# Tuning a minibinder against a DUF86 domain-containing protein

The target is a DUF86 domain-containing protein from Bacillota.

Target sequence: MGKDVILNKIETIERCVNRINEVYDNNPENLNDYTKQDSIILNIQRACEASIDLAMHIVSEKKLGVPQNSRDSFEALNHNNIIDNELNKKMKSMVGFRNIAVHDYRAINLKVVQIIIESHLKDFEEYIYQINKLL

Starting binder sequence: MSRRDRRDEERRRRGRELLKQLLILVRFDGGDVEDFLRFLLRYGPRIPKATVDDLREFRGLEVTENVEEIFREFVRASPYVSEEDLREVVEEV

Modelled complex:
Amino acid sequence: MGKDVILNKIETIERCVNRINEVYDNNPENLNDYTKQDSIILNIQRACEASIDLAMHIVSEKKLGVPQNSRDSFEALNHNNIIDNELNKKMKSMVGFRNIAVHDYRAINLKVVQIIIESHLKDFEEYIYQINKLL
Amino acid sequence: MSRRDRRDEERRRRGRELLKQLLILVRFDGGDVEDFLRFLLRYGPRIPKATVDDLREFRGLEVTENVEEIFREFVRASPYVSEEDLREVVEEV
């Protein structure tokens, strides 16, 4: 019931992360280009949304509760030892960023975007790794 | 609502957004957002006098140049951010 959905969401996350790395090209000056920054922020948002969708799918498939919001979905995975404590905090933090991107795009601080690109895209890869243990 | 009230509300909203971004970074670094709230509350009305050196004493946030700049901007907005605002933002993140 769920392997195709899980794999589809993983591919979406991977595609978004690859696109961010391509546009950033290890050069912080690329964040000064409005088109490049929009592409990067959109792909962080989409990777986060695919991660939430994946968590929600697993929670529903395994009957781990009824999440009240996006962060609840990651908490449910953590409570059931599907993701560890450290990753749970990082994914909840990514939800926080996504919420700003959706509701107040002009408030986004590019310094936070740079930190995410340089230090936290690997969090998506770790999420994929821990989720793959279910397959 | 007067023009002054609108400007104060805009500054309040900006301060709340900067705090949200600091809490996001705390959580990325494995820190506890409630601990960061307690750190800020120790200053109470004196948050506008908090320094980057004070921030470095908080365990749970790596203080890089980018973090320093965000914190300084938050401190500047902090006179418009109430204790209730701080608590609300922590619950929202």

All structures and outcomes below are computed predictions, and none has been measured in the laboratory.

## 1. Candidate F28H

F28, on the binder's first helix, rests against target residues S93, M94, I116 and H120. Following its replacement with histidine, the binder is predicted to bind far more weakly. No reliable bound arrangement emerges, so there are no new contacts to inspect. A polar ring may be a poor partner for the target's greasy M94 and I116. The starting design remains the incumbent, the best design so far and the basis for the next candidate.

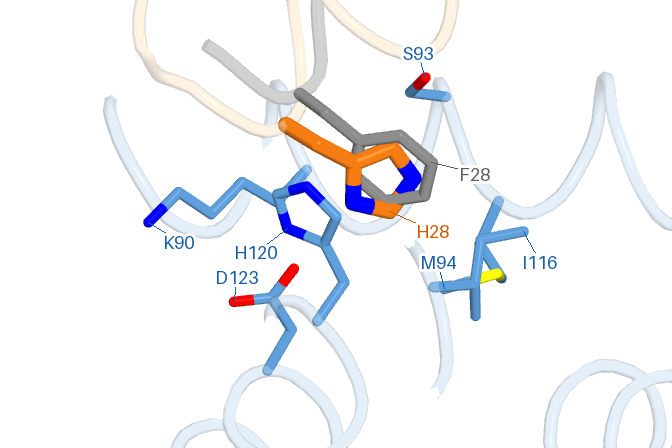
F28H is shown near target S93, M94, I116 and H120, with the old side chain gray, the new one orange and target residues blue. In every panel, a dashed line is a polar contact in that particular model; a bond that most other predictions lack is treated as absent in the text.

## 2. Candidate V93W

Tryptophan replaces the binder's terminal V93, whose backbone hydrogen-bonds to target R71. The predicted change in binding is essentially nil. W93 lies against target G96 and I100, and binder I24 reaches target F97, but the R71 bond disappears, along with some contacts made by binder K20, Q21 and R27. Gains and losses plausibly cancel, and the incumbent keeps valine.

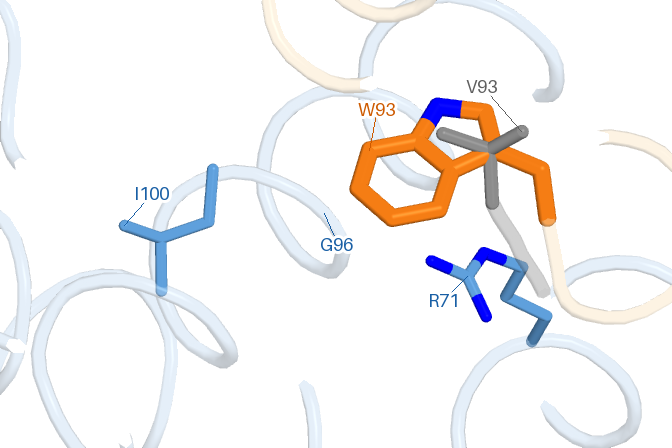
V93W is shown with target R71, G96 and I100.

## 3. Candidate N66D

On the binder's fourth helix, N66 touches target K111 and I115 and hydrogen-bonds to the K111 backbone. The change to aspartate seems to do nothing for predicted binding. D66 forms a salt bridge with K111 but gives up the backbone bond and the I115 contact. The new charge pair may only repay what is lost, so N66 stays.

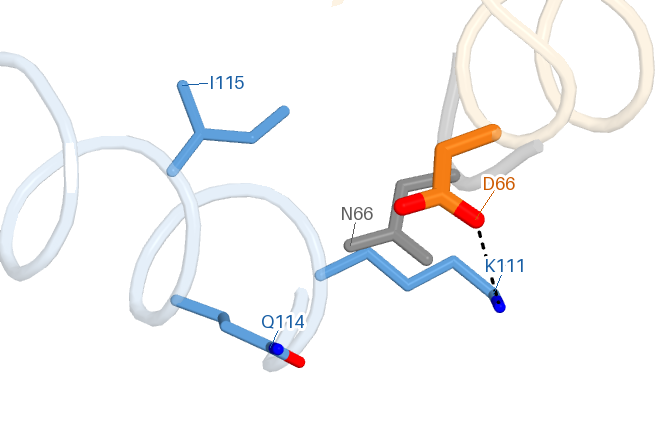
N66D appears beside target K111, Q114 and I115.

## 4. Candidate L25Y

Binder L25, on the first helix, sits against target V112 and I115. Substituting tyrosine probably impairs binding severely, according to the prediction. The binder can no longer be placed on the target with confidence. A likely explanation is that this small hydrophobic patch suits leucine better than a long ring with a polar tip. The incumbent stands.

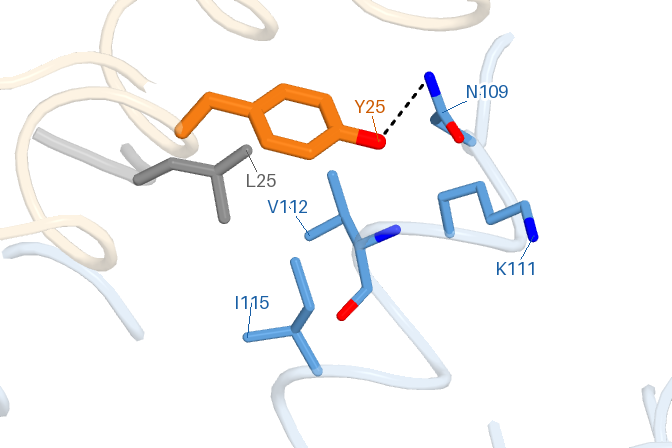
L25Y is shown with target N109, K111, V112 and I115.

## 5. Candidate F28T

Threonine replaces the binder ring that contacts target S93, M94, I116 and H120. Following F28T, the binder is expected to hold the target much more weakly. The modelled complex is too uncertain to read, but a short, polar side chain presumably cannot cover the same surface. Threonine also branches at its beta carbon, next to the backbone, which helices tend to disfavor. F28 is retained.

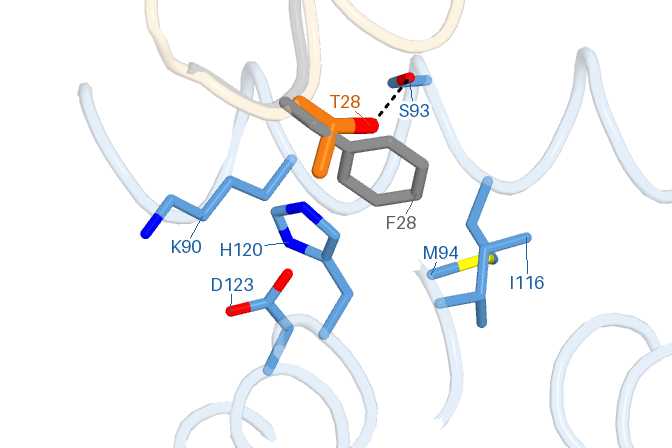
F28T appears among target S93, M94, I116 and H120.

## 6. Candidate F28I

Isoleucine now takes the place of binder F28, against the same target patch around M94 and I116. The computed effect is a large decrease in binding, again without a dependable bound structure. Because isoleucine is hydrophobic too, the result suggests that reach and shape matter here as well as greasiness. The incumbent is unchanged.

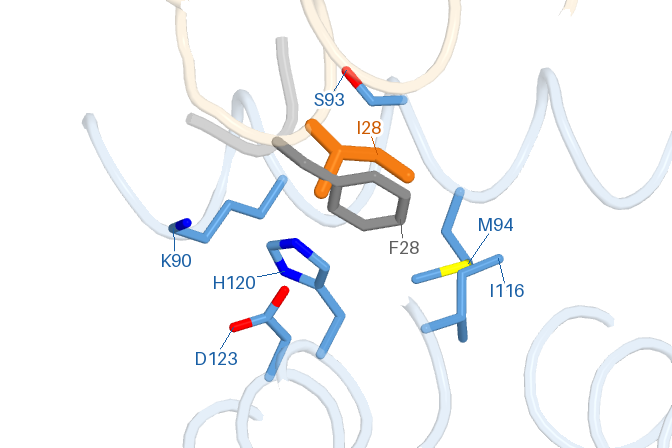
F28I is shown near target S93, M94, I116 and H120.

## 7. Candidate I24Q

I24, on the binder's first helix, lies over target G96, and its backbone hydrogen-bonds to target S93. The change to glutamine seems to hurt predicted binding badly, and no convincing complex is found. Glycine has no side chain, so G96 allows a close approach, and a polar amide might be buried there without suitable partners. Isoleucine stays.

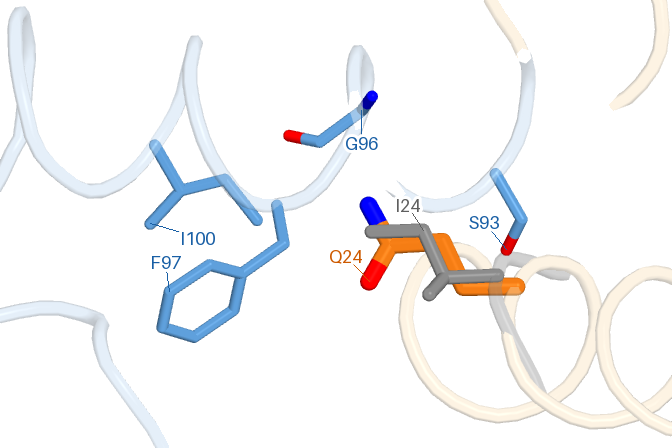
I24Q is shown with target S93, G96, F97 and I100.

## 8. Candidate E17Q

Binder E17, on the first helix, touches target A107 and holds its negative charge close to the target's acidic D104. E17Q probably improves binding, and by a wide predicted margin. Q17 keeps the A107 contact and hydrogen-bonds to D104, although binder N66 loses its bond to the target K111 backbone. Glutamine has nearly the shape of glutamate but is neutral and can donate hydrogen bonds, so it likely turns a repulsion into an attraction. This candidate becomes the incumbent.

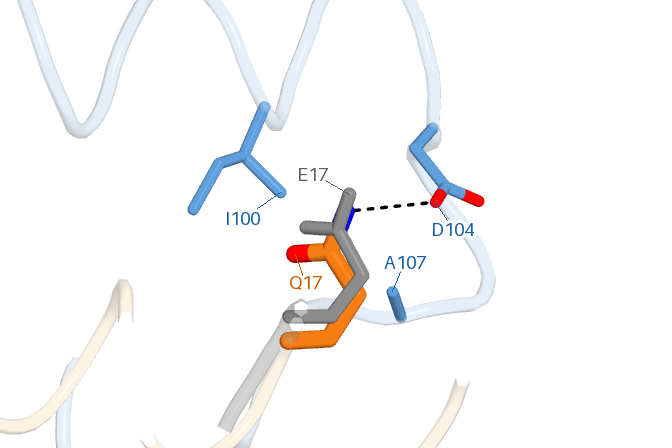
E17Q appears beside target I100, D104 and A107.

## 9. Candidate N66P

In the new incumbent, binder N66 touches target K111 and I115 and hydrogen-bonds to target Q114. Following N66P, the binder is predicted to bind more weakly. Proline retains only the K111 contact, while binder Q21 and I70 lose touch with target V112 and K111, respectively. Its rigid ring cannot replace the amide's hydrogen bond and may shift the fourth helix. The substitution is dropped.

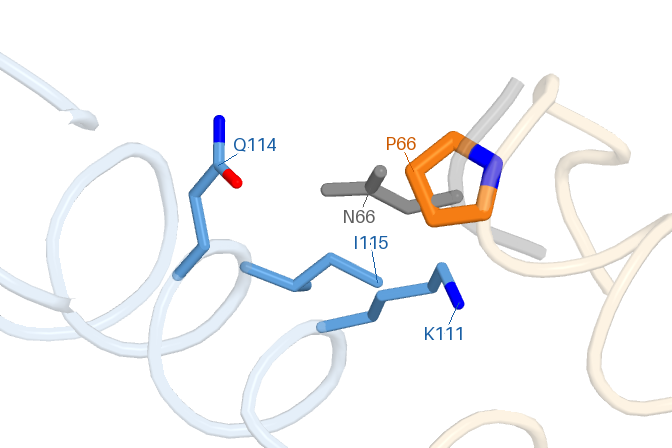
N66P is shown with target K111, Q114 and I115.

## 10. Candidate F28M

Methionine replaces binder F28, which in the incumbent meets target K90 as well as S93, M94, I116 and H120. The prediction shows no appreciable change in binding. M28 keeps these contacts except K90, and neighboring binder D29 gains a hydrogen bond to target H120. A long, flexible, nonpolar chain can apparently stand in for the ring. With no clear gain, the incumbent keeps F28.

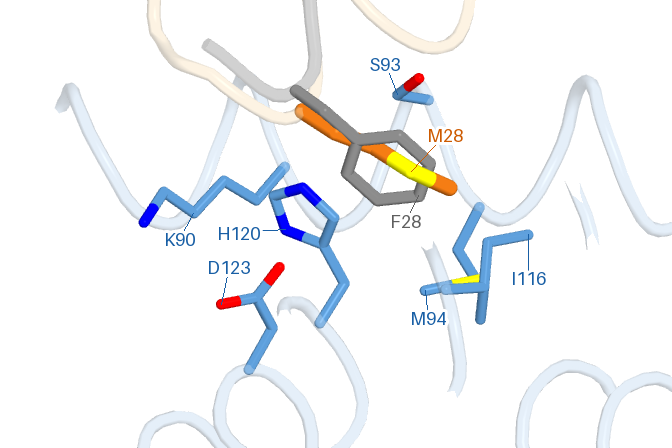
F28M appears among target K90, S93, M94, I116 and H120.

## 11. Candidate F28S

Serine removes the binder ring that spans target K90, S93, M94, I116 and H120. The F28S change seems to hurt modelled binding. S28 touches H120 and hydrogen-bonds to S93 and, through its backbone, to K90, but it leaves M94 and I116 behind. Polar bonds apparently do not repay the lost hydrophobic contact, and F28 stays. The penalty is milder than with histidine, threonine or isoleucine, but those candidates lack E17Q, so the comparison is indirect.

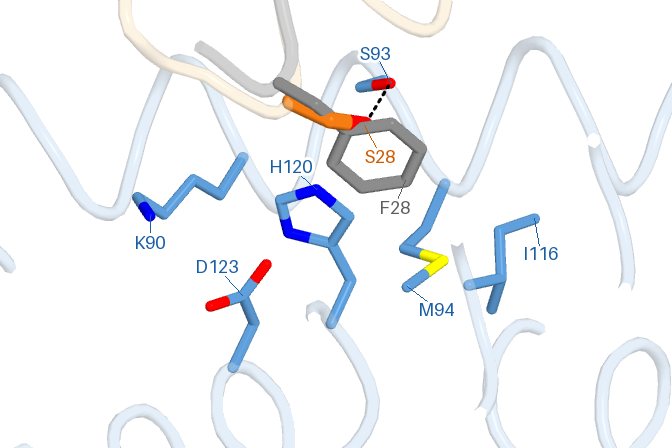
F28S is shown near target K90, S93, M94, I116 and H120.

## 12. Candidate I24F

Binder I24 now contacts target G96 and I100, with its backbone bonded to target S93. Substituting phenylalanine probably impairs binding, and the predicted loss is large. F24 preserves those interactions and adds target F97, yet binder R27 loses target K92 and binder F28 loses target K90. The bulky ring may nudge the first helix out of its best position, so an added contact need not mean a better fit. The incumbent holds.

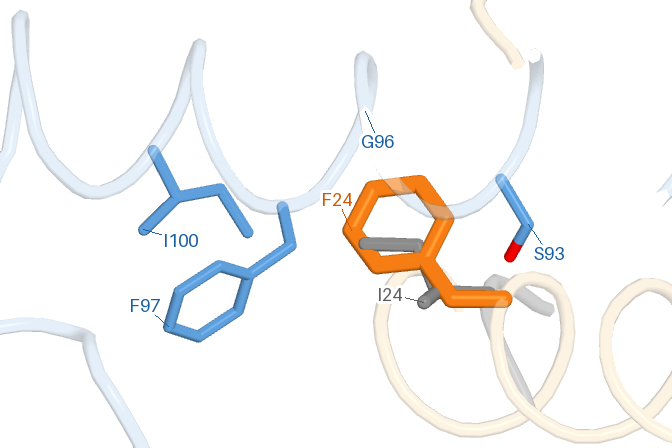
I24F appears with target S93, G96, F97 and I100.

## 13. Candidate I70L

I70, on the binder's fourth helix, leans on target K111. Following I70L, the binder is expected to bind about as strongly as before. Leucine touches target N109 instead, which looks like an even exchange of one modest contact for another. The substitution is not carried forward.

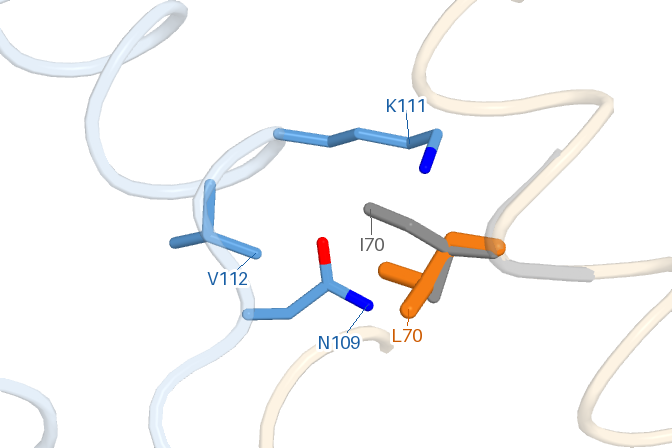
I70L is shown beside target N109, K111 and V112.

## 14. Candidate L25K

Lysine replaces binder L25, the partner of target V112 and I115. The predicted change in binding is a steep decrease, and the binder has no trustworthy placement on the target. These nonpolar target residues offer nothing to offset the cost of burying a charge. Together with the tyrosine result, this suggests a preference for a compact hydrophobic side chain. Leucine remains.

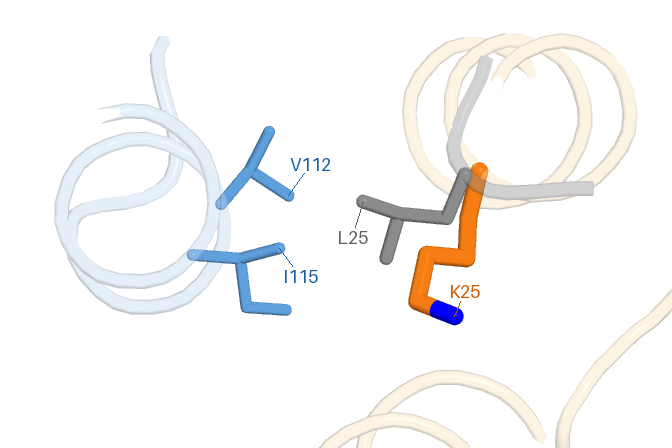
L25K is shown with target V112 and I115.

## 15. Candidate Q21M

Q21, on the binder's first helix, nestles among target I100, I108, N109 and V112 and hydrogen-bonds to the backbone of target A107 and N109. The change to methionine seems to hurt greatly in the prediction. M21 still touches I100, N109 and V112, but the hydrogen bonds and the I108 contact vanish. The amide likely fastens the binder to this target loop in a way that a nonpolar chain of similar size cannot. Q21 is kept.

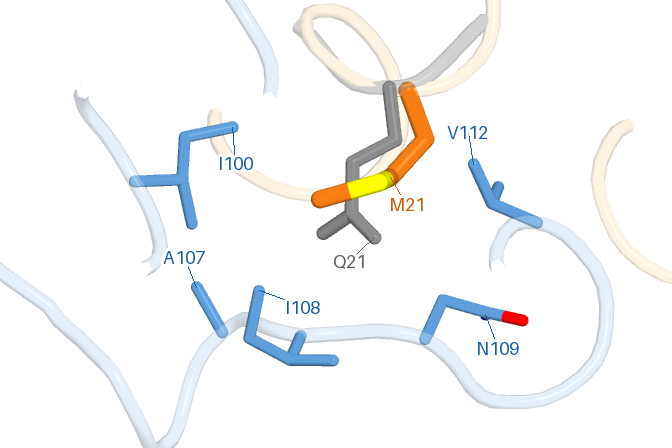
Q21M appears among target I100, A107, I108, N109 and V112.

## 16. Candidate R13Y

Binder R13 lies earlier on the first helix and makes no lasting contact with the target. R13Y probably improves binding, as modelled. Y13 hydrogen-bonds to target D104 and lies against D104, R106 and A107, while binder Q17 trades its own D104 hydrogen bond for simple contact. Tyrosine seems to extend the interface, offering a broad ring and a hydroxyl that can donate to a carboxylate. This candidate, carrying both E17Q and R13Y, becomes the incumbent.

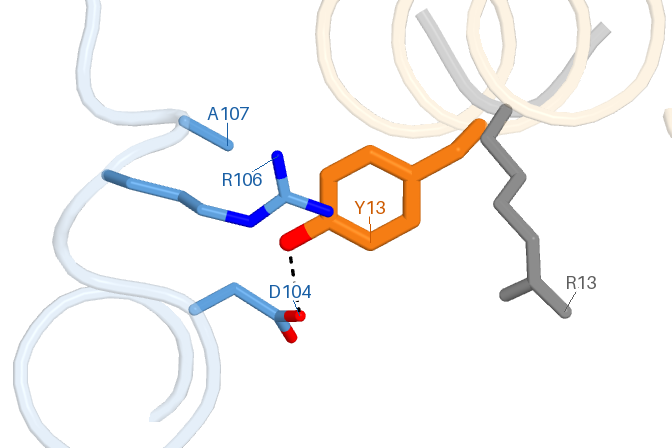
R13Y is shown beside target D104, R106 and A107.

## 17. Candidate I24V

Valine shortens binder I24, which covers target G96 and bonds through its backbone to target S93. Following I24V, the binder is predicted to bind more weakly. V24 keeps both interactions and adds target F97, and binder K20 gains a salt bridge with target D104. These contacts do not explain the decline. The incumbent retains isoleucine.

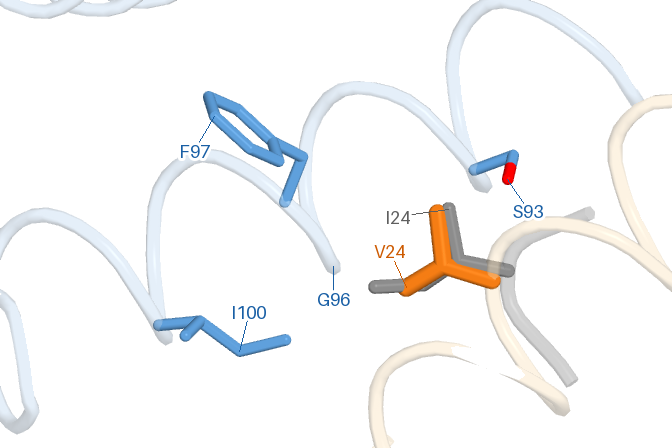
I24V appears near target S93, G96, F97 and I100.

## 18. Candidate I70V

Valine replaces binder I70, trimming the side chain that touches target K111. The computed change in binding is negligible. V70 contacts target V112 instead. As with leucine, the position appears to accept a different aliphatic shape by finding another neighbor. I70 stays in the incumbent.

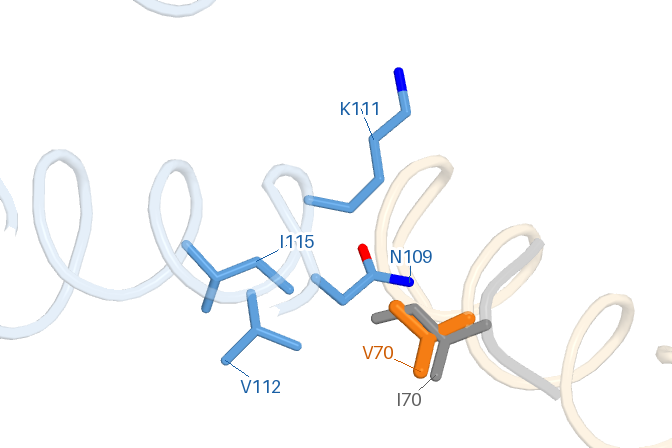
I70V is shown with target N109, K111, V112 and I115.

## 19. Candidate V81L

V81 sits in a binder loop and has no persistent contact with the target. V81L probably makes no difference to predicted binding. Leucine does not engage the target either, which is the likely reason, and the incumbent is left as it is.

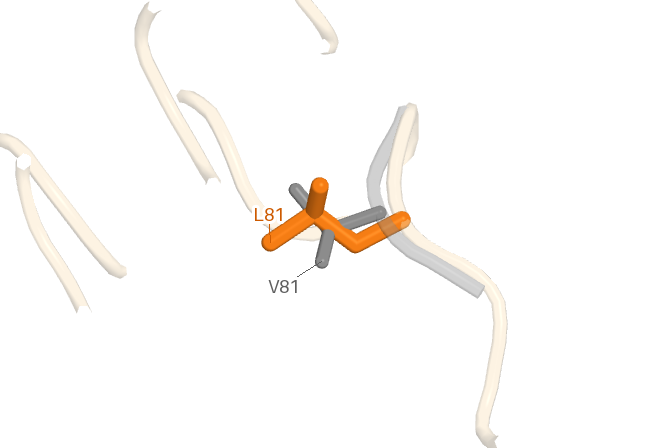
V81L is shown with no target residue near enough to be drawn.

## The resulting design

The best design overall carries R13Y and E17Q. It is predicted to bind far better than the starting design, and its interface is modelled with confidence.

Final binder sequence: MSRRDRRDEERRYRGRQLLKQLLILVRFDGGDVEDFLRFLLRYGPRIPKATVDDLREFRGLEVTENVEEIFREFVRASPYVSEEDLREVVEEV

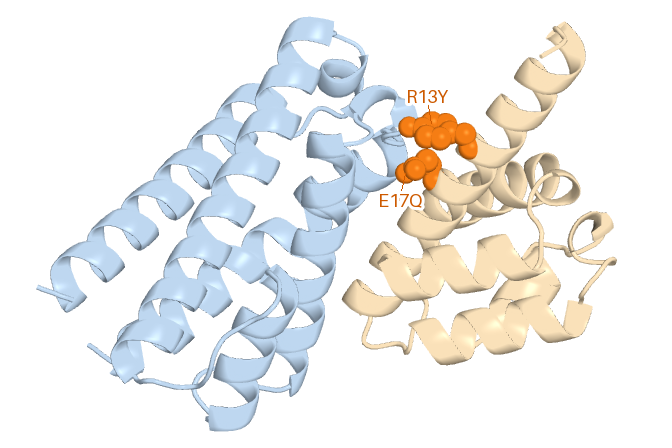
The whole final complex is shown with the target pale blue, the binder pale orange and the substituted side chains, Y13 and Q17, as orange spheres.

## What this target wants from a binder

The predictions favor an interface carried by the binder's first helix, with closely fitted hydrophobic side chains at positions 24, 25 and 28. Isoleucine at 24, over target G96, outperforms glutamine, phenylalanine and even valine. Leucine at 25 suits target V112 and I115, where tyrosine and lysine fare badly. Position 28 calls for phenylalanine or methionine to reach target M94 and I116, and polar or beta-branched replacements are best avoided.

Near the target's D104 to N109 stretch, the predictions favor neutral side chains that can donate hydrogen bonds. Binder Q21 should keep its amide for the target backbone. Glutamine at 17 avoids placing a negative charge beside target D104, and tyrosine at 13, tried with Q17 already present, bonds to that aspartate while covering target R106 and A107.

Elsewhere the modelled binder is more forgiving. Position 66 accepts aspartate but suffers with proline, position 70 accepts leucine or valine, and the larger side chains tried at 81 and 93 bring no predicted benefit.